Biochemist: The target is the DUF5348 domain-containing protein from Clostridium porci: MEVQKALTELTFFKKEIEEEILKLQELTYTKDERFLYSNITFIKSDLEYIAESIDYLNKPIVQTGYLHTEDGHIYIDDFLLQAGDCIEVFIDNEWVSVDIFYVRGQLQAEFLTSHLEEGTIPSRIRMTTEEFSLRQ

The starting antibody Fv, numbered sequentially along each chain, is: VH: EVQLQESGPGLVKPSETLSLTCTVSGDSIRNYYWNWIRQPPGRALEWMGYINYNGLTQYSLSLRSRITISRDTSKNQYSLRLSSVTAADTAMYYCALSDQLRRVLAYWGQGTTVTVSS VL: DIVLTQSPSSLSASVGDRVTITCRASESIIRRSRNYLHWFQQKPGKAPKLLIYLASALQSGVPSRFSGSGSGTDFTLTISSLQPEDFATYYCQQGIGGDWTFGQGTKLEIK

This is the structural model for those sequences.
């Protein structure tokens, strides 16, 4: 199966996942059902994360370029990054997810503390059209 | 079931390097982020850093200049090196696993005490 | 650093009491619609034990008298009816980005 077809099929399956999540919001249980309740709650959390992951993979790549810092800011070429962004960087011949976050008032990129100044790391960011419009 | 065990010297001299190993059983080291956490006596927990399945590391800012985390996938082990130790590095040291999905420290070792003293 | 401030720092209570512990983050810890805030119990000489993850989800094997709530910056751990085994120190932990932090802890003692 081609990976794009697999993503399409997972995207349809996500709708069933979201329906199950809704059903699981109002669970009742007896004392004898505590183990089952706890495990179903754990499964619900996993389903929510799976749905989020499928949504992430469906976001278009809206910016590609090189990751660099300027005046305490982090950019992919001329696109300004914010804390909470998730980007993809190409290191050691593979794409790796990297979180953007603050440490002591300075913006950082996960895993890349010593490499940001070089400006040599290919990078890209995925966003919906709506998310991207708000960043322009 | 995943089990973790810390090992290494319990006593380290000032200015030397603290070195600990975490041995993992029950699962492959590949599927988790592998963390080190410490707790000085009577004090709060302090996250030190992690290594991911690709061998990439992330360290706390306060320790970044002194810490190295590495892994040996052939032995299901990962290690901590902390250089130039002082009495302030005396603590209980834990290894712990977190997953990428929940970003939570779900599995902990028993801990090992390291004392920095002449 | 995201600073997590727990209240109270210590607490005395009796078996059967309802106990509430709060954790306040210096900035929002919501990412992708999830609160990456977790609660741990630690007894002397033991490793921390996960109680609650993602603010409100109960970890497998944890009694239902433990519950978590809150969003954004303000979070609460509740124990609805204290048992003798619940006297311990409790920590919150945030797991966003690559700079994970713990609260200073709340010591729960028998009255």
């Amino acid at each position: 199966m081609e990976v794009q077809k697999a993503l399409t099929e997972l995207t349809f399956f996500k709708k069933e996942i979201e329906e199950e999540i809704l059903k699981l919001q109002e669970l009742t249980y007896t004392k004898d059902e505590r183990f089952l309740y706890s495990n179903i709650t754990f499964i619900k959390s996993d389903l929510e994360y799976i749905a989020e992951s499928i949504d992430y993979l469906n976001k278009p790549i809206v910016q590609t370029g090189y990751l660099h810092t300027e005046d305490g800011h982090i950019y992919i070429d001329d696109f300004l990054l914010q804390a909470g962004d998730c980007i993809e960087v190409f290191i050691d011949n593979e794409w790796v997810s990297v979180d953007i976050f603050y440490v002591r008032g300075q913006l950082q990129a996960e895993f890349l503390t010593s490499h940001l100044e070089e400006g040599t790391i290919p990078s890209r960011i995925r966003m919906t059209t709506e998310e991207f419009s708000l960043r322009q | 079931e995943v089990q973790l065990q810390e090992s290494g010297p319990g006593l380290v001299k000032p200015s030397e390097t603290l070195s600990l190993t975490c041995t993992v059983s029950g699962d492959s080291i590949r599927n988790y982020y592998w963390n080190w956490i410490r707790q000085p006596p009577g004090r709060a927990l302090e996250w030190m850093g992690y290594i991911n399945y690709n061998g990439l590391t992330q360290y706390s800012l306060s320790l970044r200049s002194r810490i190295t985390i590495s892994r040996d996938t052939s032995k299901n082990q990962y290690s901590l090196r902390l250089s130039s130790v002082t009495a302030a590095d005396t603590a209980m040291y834990y290894c712990a696993l977190s997953d990428q999905l929940r970003r939570v420290l779900a599995y902990w070792g028993q801990g090992t005490t390291v004392t920095v003293s002449s | 650093d995201i600073v997590l401030t727990q209240s109270p720092s210590s607490l005395s209570a009796s078996v059967g009491d309802r106990v509430t512990i709060t954790c306040r983050a210096s900035e929002s810890i919501i990412r992708r619609s999830r609160n990456y805030l977790h609660w741990f119990q630690q007894k002397p000489g033991k490793a921390p034990k996960l109680l609650i993850y993602l603010a409100s989800a109960l970890q497998s094997g944890v009694p239902s008298r433990f519950s978590g709530s809150g969003s954004g910056t303000d979070f609460t751990l509740t124990i609805s009816s204290l048992q003798p085994e619940d006297f311990a120190t409790y920590y919150c932990q945030q797991g966003i980005g690559g700079d994970w932090t713990f609260g200073q802890g709340t010591k729960l003692e028998i009255k």

Structural biologist: Every structure and binding outcome here is computed, not measured.

Biochemist: What does the first step, light-chain A57Q with G97N, do?

Structural biologist: It is predicted to stabilize the complex and becomes the template. Gln57 in CDR-L2 reaches target Phe42, which alanine does not, and Asn97 in CDR-L3 covers target Phe101, which glycine only grazes. Light-chain Arg31 also gains a salt bridge to target Asp99. Either edit could be responsible.

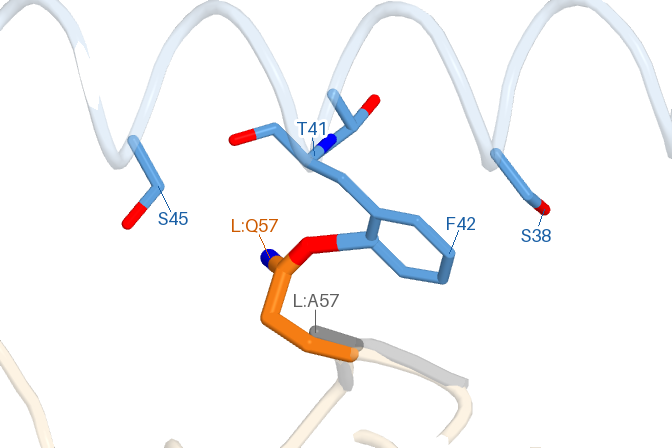
Light-chain A57Q near target Phe42 and Ser45, with the old binder overlaid on the new pose, the old side chain gray, the new orange and target residues blue. Dashes in these pictures mark polar contacts in a single prediction; some don't hold up in repeat predictions, and the text doesn't count them.

Biochemist: How about heavy-chain R103N with light-chain R34Q?

Structural biologist: That is computed to be strongly unfavorable. In the template, CDR-H3's Arg103 pairs with target Asp99, while CDR-L1's Arg34 lies on target Tyr49 and hydrogen-bonds to the Ser45 backbone. Afterward, the antibody cannot be placed reliably. Losing two positive charges against an acidic surface is a plausible cause.

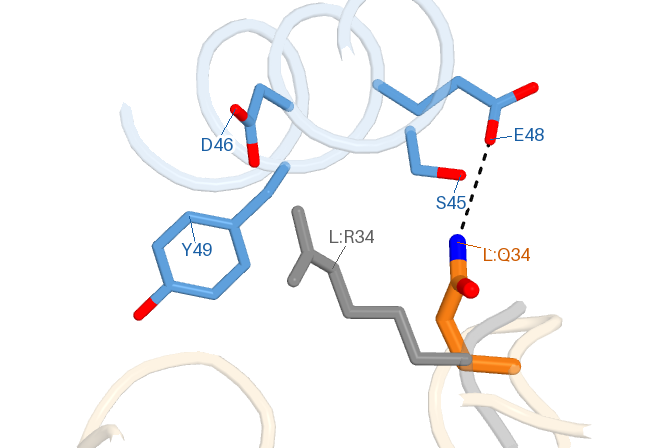
Light-chain R34Q beside target Ser45, Asp46 and Tyr49.

Biochemist: And heavy-chain N54Q with L101D?

Structural biologist: These are predicted to stabilize the complex, so both carry forward. In CDR-H2, the longer Gln54 hydrogen-bonds to the backbone of target Ile91, where asparagine merely brushes Glu94 and Val96. In CDR-H3, Asp101 replaces leucine's packing on target Tyr49 with a hydrogen bond. The new polar contacts may outweigh a lost salt bridge between heavy-chain Arg102 and target Asp46.

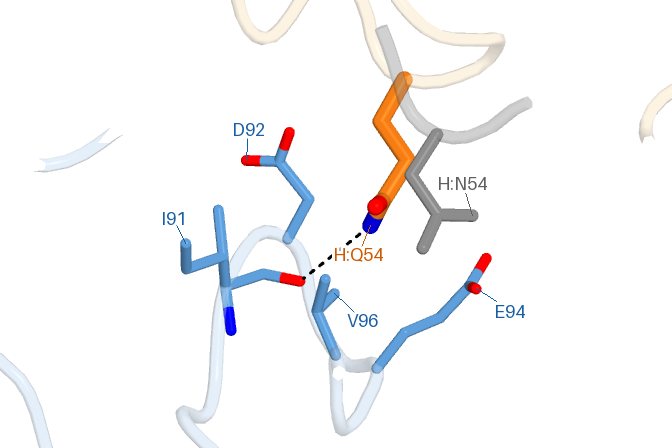
Heavy-chain N54Q with target Ile91, Glu94 and Val96.

Biochemist: What about heavy-chain I29S and Y33R in CDR-H1?

Structural biologist: The pair is computed to be favorable and joins the template. Arg33 rests on target Phe111, which tyrosine hardly reaches here. Arginine can lie flat against a ring, and its charge may suit neighboring Glu110. Position 29 has no steady contact either way, though it could act indirectly.

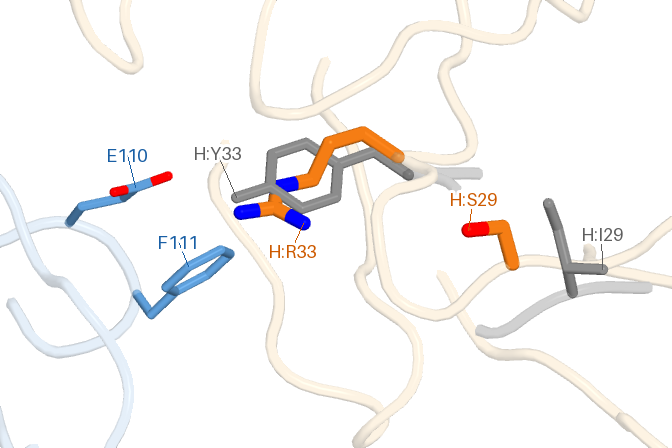
Heavy-chain Y33R and I29S, shown with target Glu110 and Phe111.

Biochemist: Suppose we add heavy-chain W34F and light-chain G98P.

Structural biologist: They are predicted to destabilize the complex. Pro98 covers target Phe101 better than glycine, but light-chain Asp99 leaves target Val103, and heavy-chain Gln58 leaves target Glu110. Proline may constrain CDR-L3 awkwardly. Position 34 stays off the target, but shrinking it could disturb the antibody's core.

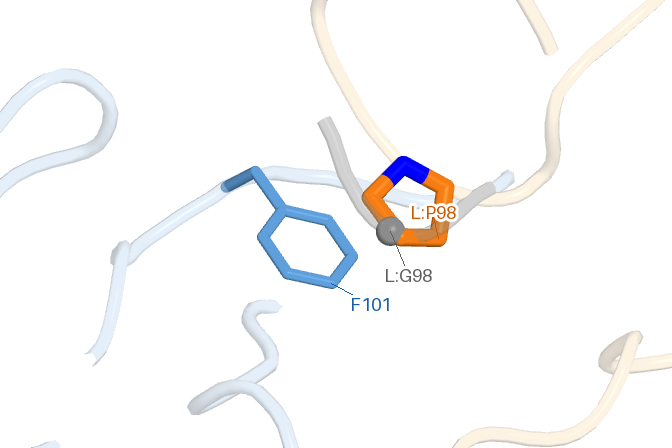
Light-chain G98P beside target Phe101.

Biochemist: How does light-chain Q57G with D99P fare?

Structural biologist: The combination is computed to be very unfavorable. Gly57 keeps little of glutamine's contact with target Phe42, and Pro99 little of aspartate's with Val103. Heavy-chain Leu61 loses Val103 too, suggesting a wider disturbance around CDR-L3.

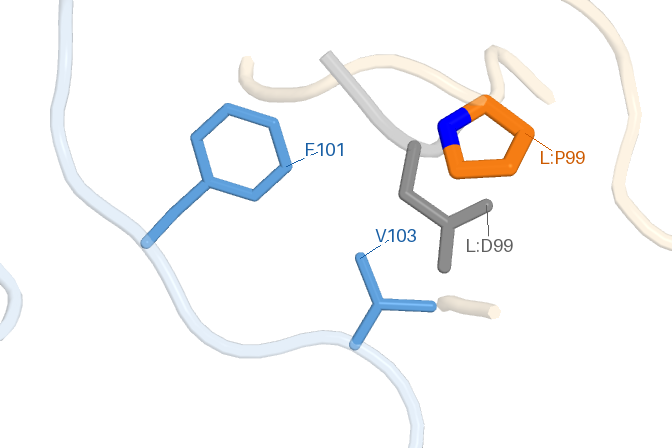
Light-chain D99P with target Phe101 and Val103.

Biochemist: And light-chain Q57G alone?

Structural biologist: This edit is predicted to stabilize the complex, giving a new template. Glycine itself only skims target Phe42, but light-chain Tyr53 and Leu54 now pack against that ring, and light-chain Ser64 meets target Phe35. Removing the side chain apparently lets its neighbors approach. It also implicates proline in the previous step.

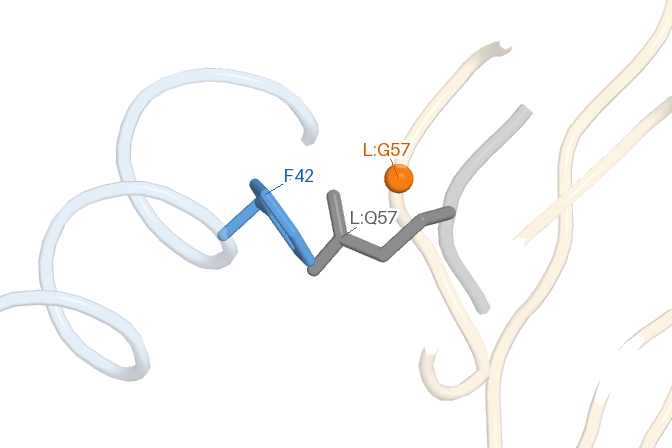
Light-chain Q57G beside target Phe42.

Biochemist: What happens with light-chain Y53D and G57D?

Structural biologist: They are predicted to destabilize the complex severely. Neither aspartate holds the target, so framework Tyr53's packing on target Phe42 disappears. The pose shifts, and light-chain Leu54 and Ser64 lose their phenylalanine partners. Two carboxylates probably suit this hydrophobic patch poorly.

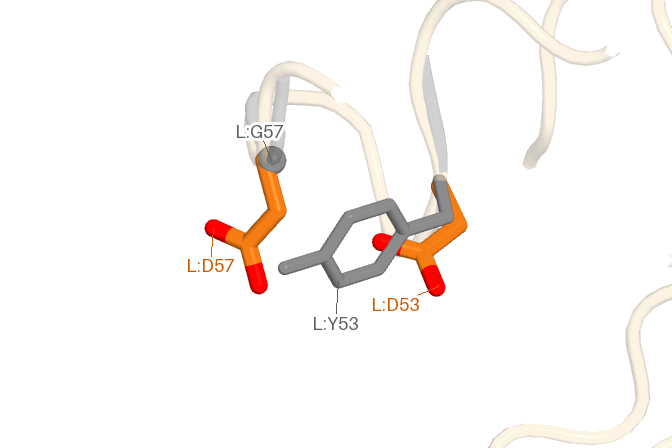
Light-chain Y53D and G57D, old binder overlaid on the new pose, with no target residue near enough to draw.

Biochemist: What does light-chain R34L do?

Structural biologist: It is computed to be unfavorable. Leucine still lies on target Tyr49 but cannot keep arginine's salt bridge to Asp46. Heavy-chain Arg102 picks up that acid, while light-chain Arg32 and Ser33 rearrange their contacts. Packing alone seems insufficient here.

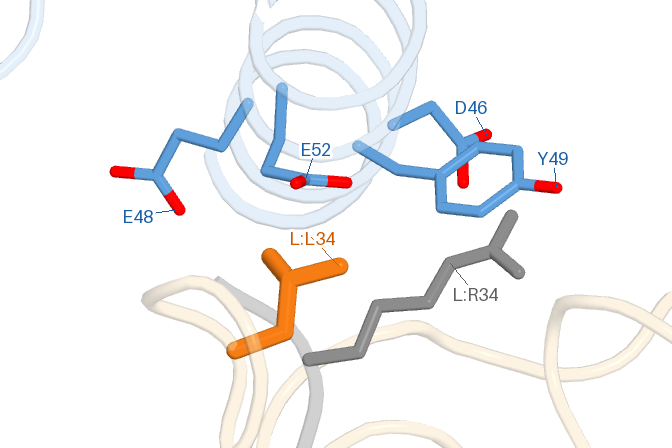
Light-chain R34L with target Asp46, Tyr49 and Glu52.

Biochemist: Now heavy-chain D101T with light-chain S56G?

Structural biologist: The computed effect is essentially neutral, and the template stands. Threonine gives up the hydrogen bond to target Tyr49, while position 56 grazes target Phe42 either way. That bond looks dispensable, unless the edits offset each other.

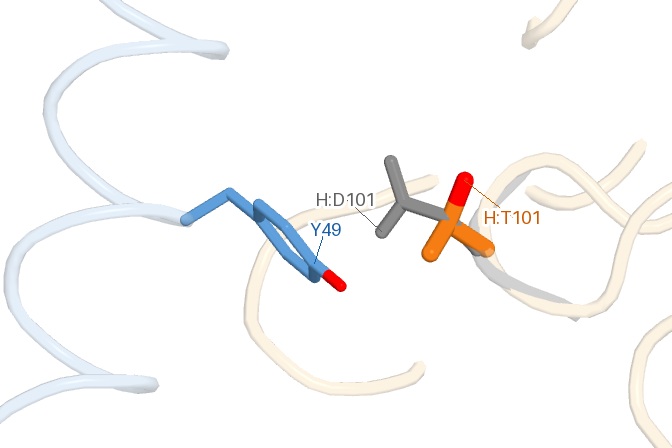
Heavy-chain D101T beside target Tyr49.

Biochemist: And heavy-chain D101Y with light-chain G57T?

Structural biologist: This step is predicted to destabilize the complex. Tyr101 trades the hydrogen bond for packing on target Tyr49, and Thr57 adds contact with target Phe42. However, light-chain Arg32 loses target Tyr49 and Tyr56 and sits near the like-charged Lys59. The extra bulk may displace more useful contacts.

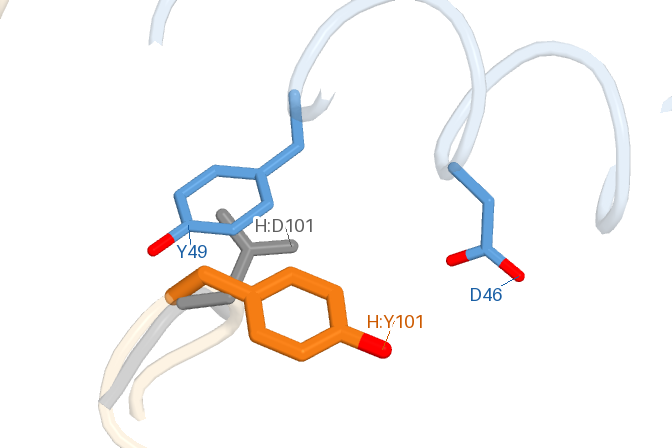
Heavy-chain D101Y near target Asp46 and Tyr49, old binder overlaid on the new pose.

Biochemist: What of heavy-chain R33W with light-chain N97I?

Structural biologist: Together they are computed to be highly unfavorable. Trp33 still meets target Phe111, and Ile97 still meets Phe101. Elsewhere, light-chain Asp99 loses target Val103, and packing on target Glu110 and Arg104 thins, despite a new salt bridge from heavy-chain Arg103 to Glu110. These changes do not readily explain so large a drop.

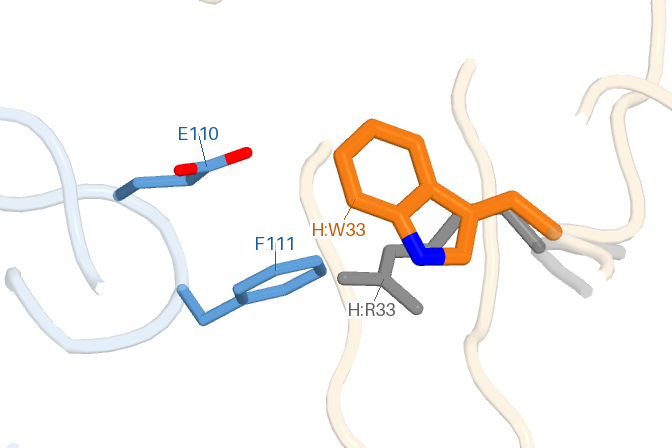
Heavy-chain R33W with target Glu110 and Phe111.

Biochemist: How about heavy-chain R33M with light-chain D99W?

Structural biologist: The prediction is that they destabilize the complex. Methionine largely loses arginine's contact with target Phe111, while tryptophan keeps aspartate's with Val103. Light-chain Arg34 also loses its salt bridge to target Asp46. Both steps replacing Arg33 fit a preference for arginine, but neither isolates it.

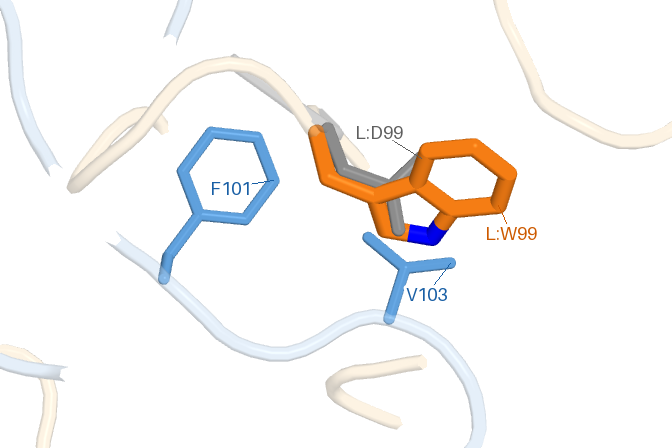
Light-chain D99W beside target Phe101 and Val103.

Biochemist: What follows from heavy-chain N52Y and light-chain I96Y?

Structural biologist: They are computed to be strongly unfavorable. In CDR-H2, Tyr52 packs on target Phe111 as asparagine does. In CDR-L3, Tyr96 loses isoleucine's faint contact with target Asp99. Crowding is possible, but the contacts leave the size of the penalty unexplained.

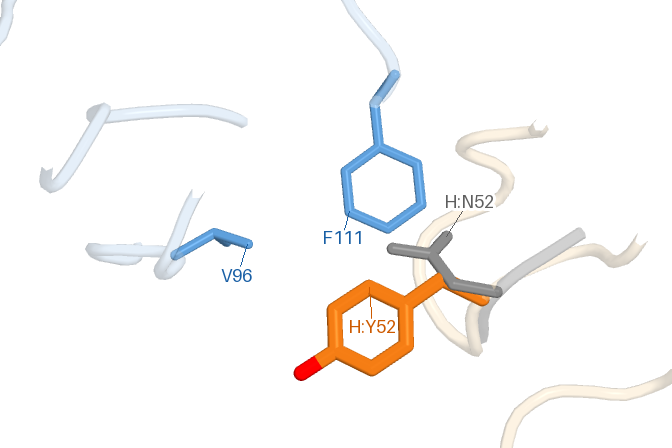
Heavy-chain N52Y with target Val96 and Phe111.

Biochemist: And heavy-chain L56W with light-chain R32A?

Structural biologist: That pair is predicted to destabilize the complex greatly. In the template, CDR-H2's Leu56 sits against target Ile91 and Phe111, and CDR-L1's Arg32 spans target Tyr49, Glu52 and Tyr56. Alanine keeps none of that, and the antibody adopts another pose, with Trp56 near target Glu18 and Ile21. Either edit could dislodge it.

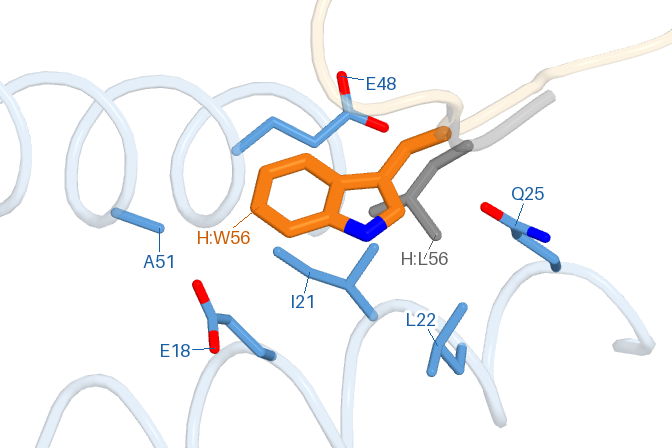
Heavy-chain L56W near target Glu18, Ile21 and Glu48, old binder overlaid on the new pose.

Biochemist: What about heavy-chain Y53V with L56F?

Structural biologist: This too is computed to be very unfavorable. Valine cannot make tyrosine's hydrogen bond from CDR-H2 to target Glu94. The antibody again relocates, putting Val53 on target Glu52 and Phe56 against target Ile21 and Leu22, instead of Ile91 and Phe111.

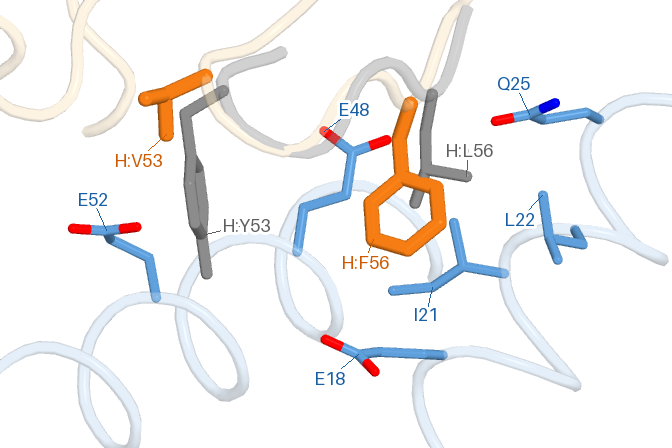
Heavy-chain L56F and Y53V near target Ile21, Leu22 and Glu52, old binder overlaid on the new pose.

Biochemist: And heavy-chain R30H with L56F?

Structural biologist: A large destabilization of the complex is predicted. CDR-H1 loses Arg30's salt bridge to target Glu94, His30 merely brushes target Glu52, and Phe56 lands in the same alternative place. All three steps with an aromatic at heavy-chain 56 change the pose, suggesting that a ring fits poorly there, though each includes another edit that removes a contact.

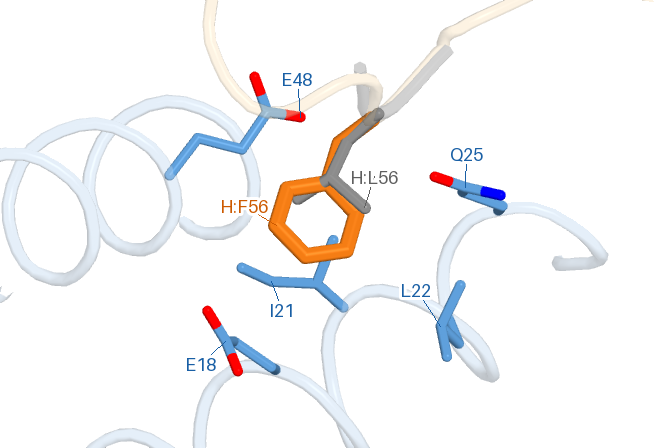
Heavy-chain L56F near target Glu18, Ile21 and Leu22, old binder overlaid on the new pose.

Biochemist: Which design comes out best overall?

Structural biologist: The template formed by light-chain Q57G alone. Relative to the start, it carries heavy-chain I29S, Y33R, N54Q and L101D, and light-chain A57G and G97N. It is computed to be far more favorable, with a confidently modelled interface. Its sequence is: VH: EVQLQESGPGLVKPSETLSLTCTVSGDSSRNYRWNWIRQPPGRALEWMGYINYQGLTQYSLSLRSRITISRDTSKNQYSLRLSSVTAADTAMYYCALSDQDRRVLAYWGQGTTVTVSS VL: DIVLTQSPSSLSASVGDRVTITCRASESIIRRSRNYLHWFQQKPGKAPKLLIYLASGLQSGVPSRFSGSGSGTDFTLTISSLQPEDFATYYCQQGINGDWTFGQGTKLEIK

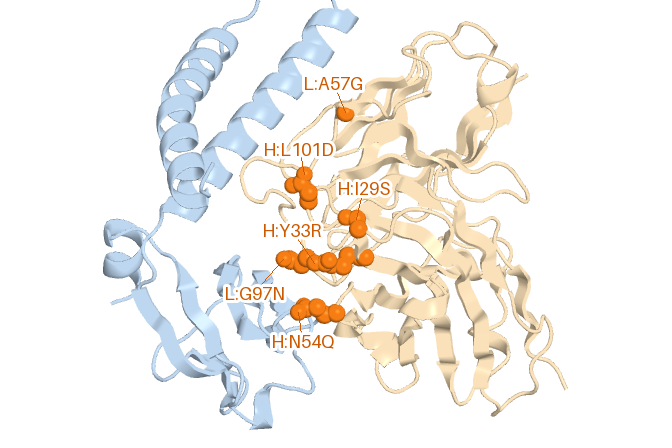
The final complex, with the target pale blue, the binder pale orange and side chains that differ from the start as orange spheres.

Biochemist: So what does this target want from a binder?

Structural biologist: The predictions favor arginines against its acids and exposed rings: heavy-chain Arg30 at target Glu94, heavy-chain Arg103 and light-chain Arg31 at target Asp99, and light-chain Arg32 and Arg34 along the helix bearing target Asp46 and Tyr49.

Around target Ile91 and Phe111, they favor heavy-chain Arg33, compact Asn52 and Leu56, with heavy-chain Tyr50, Tyr53, Gln54 and Gln58 supplying hydrogen bonds. Target Phe42 suits light-chain Tyr53 and Leu54, with glycine at 57 leaving room. Light-chain Asn97 and Asp99 cover target Phe101 and Val103, and a small polar residue suffices at heavy-chain 101.

They disfavor removing the interface arginines, placing acids by target Phe42, putting proline at light-chain 98 or 99, and adding rings at heavy-chain 52 or 56. Most of this rests on paired edits, and the firmest single-position predictions are for light-chain Arg34 and Gly57.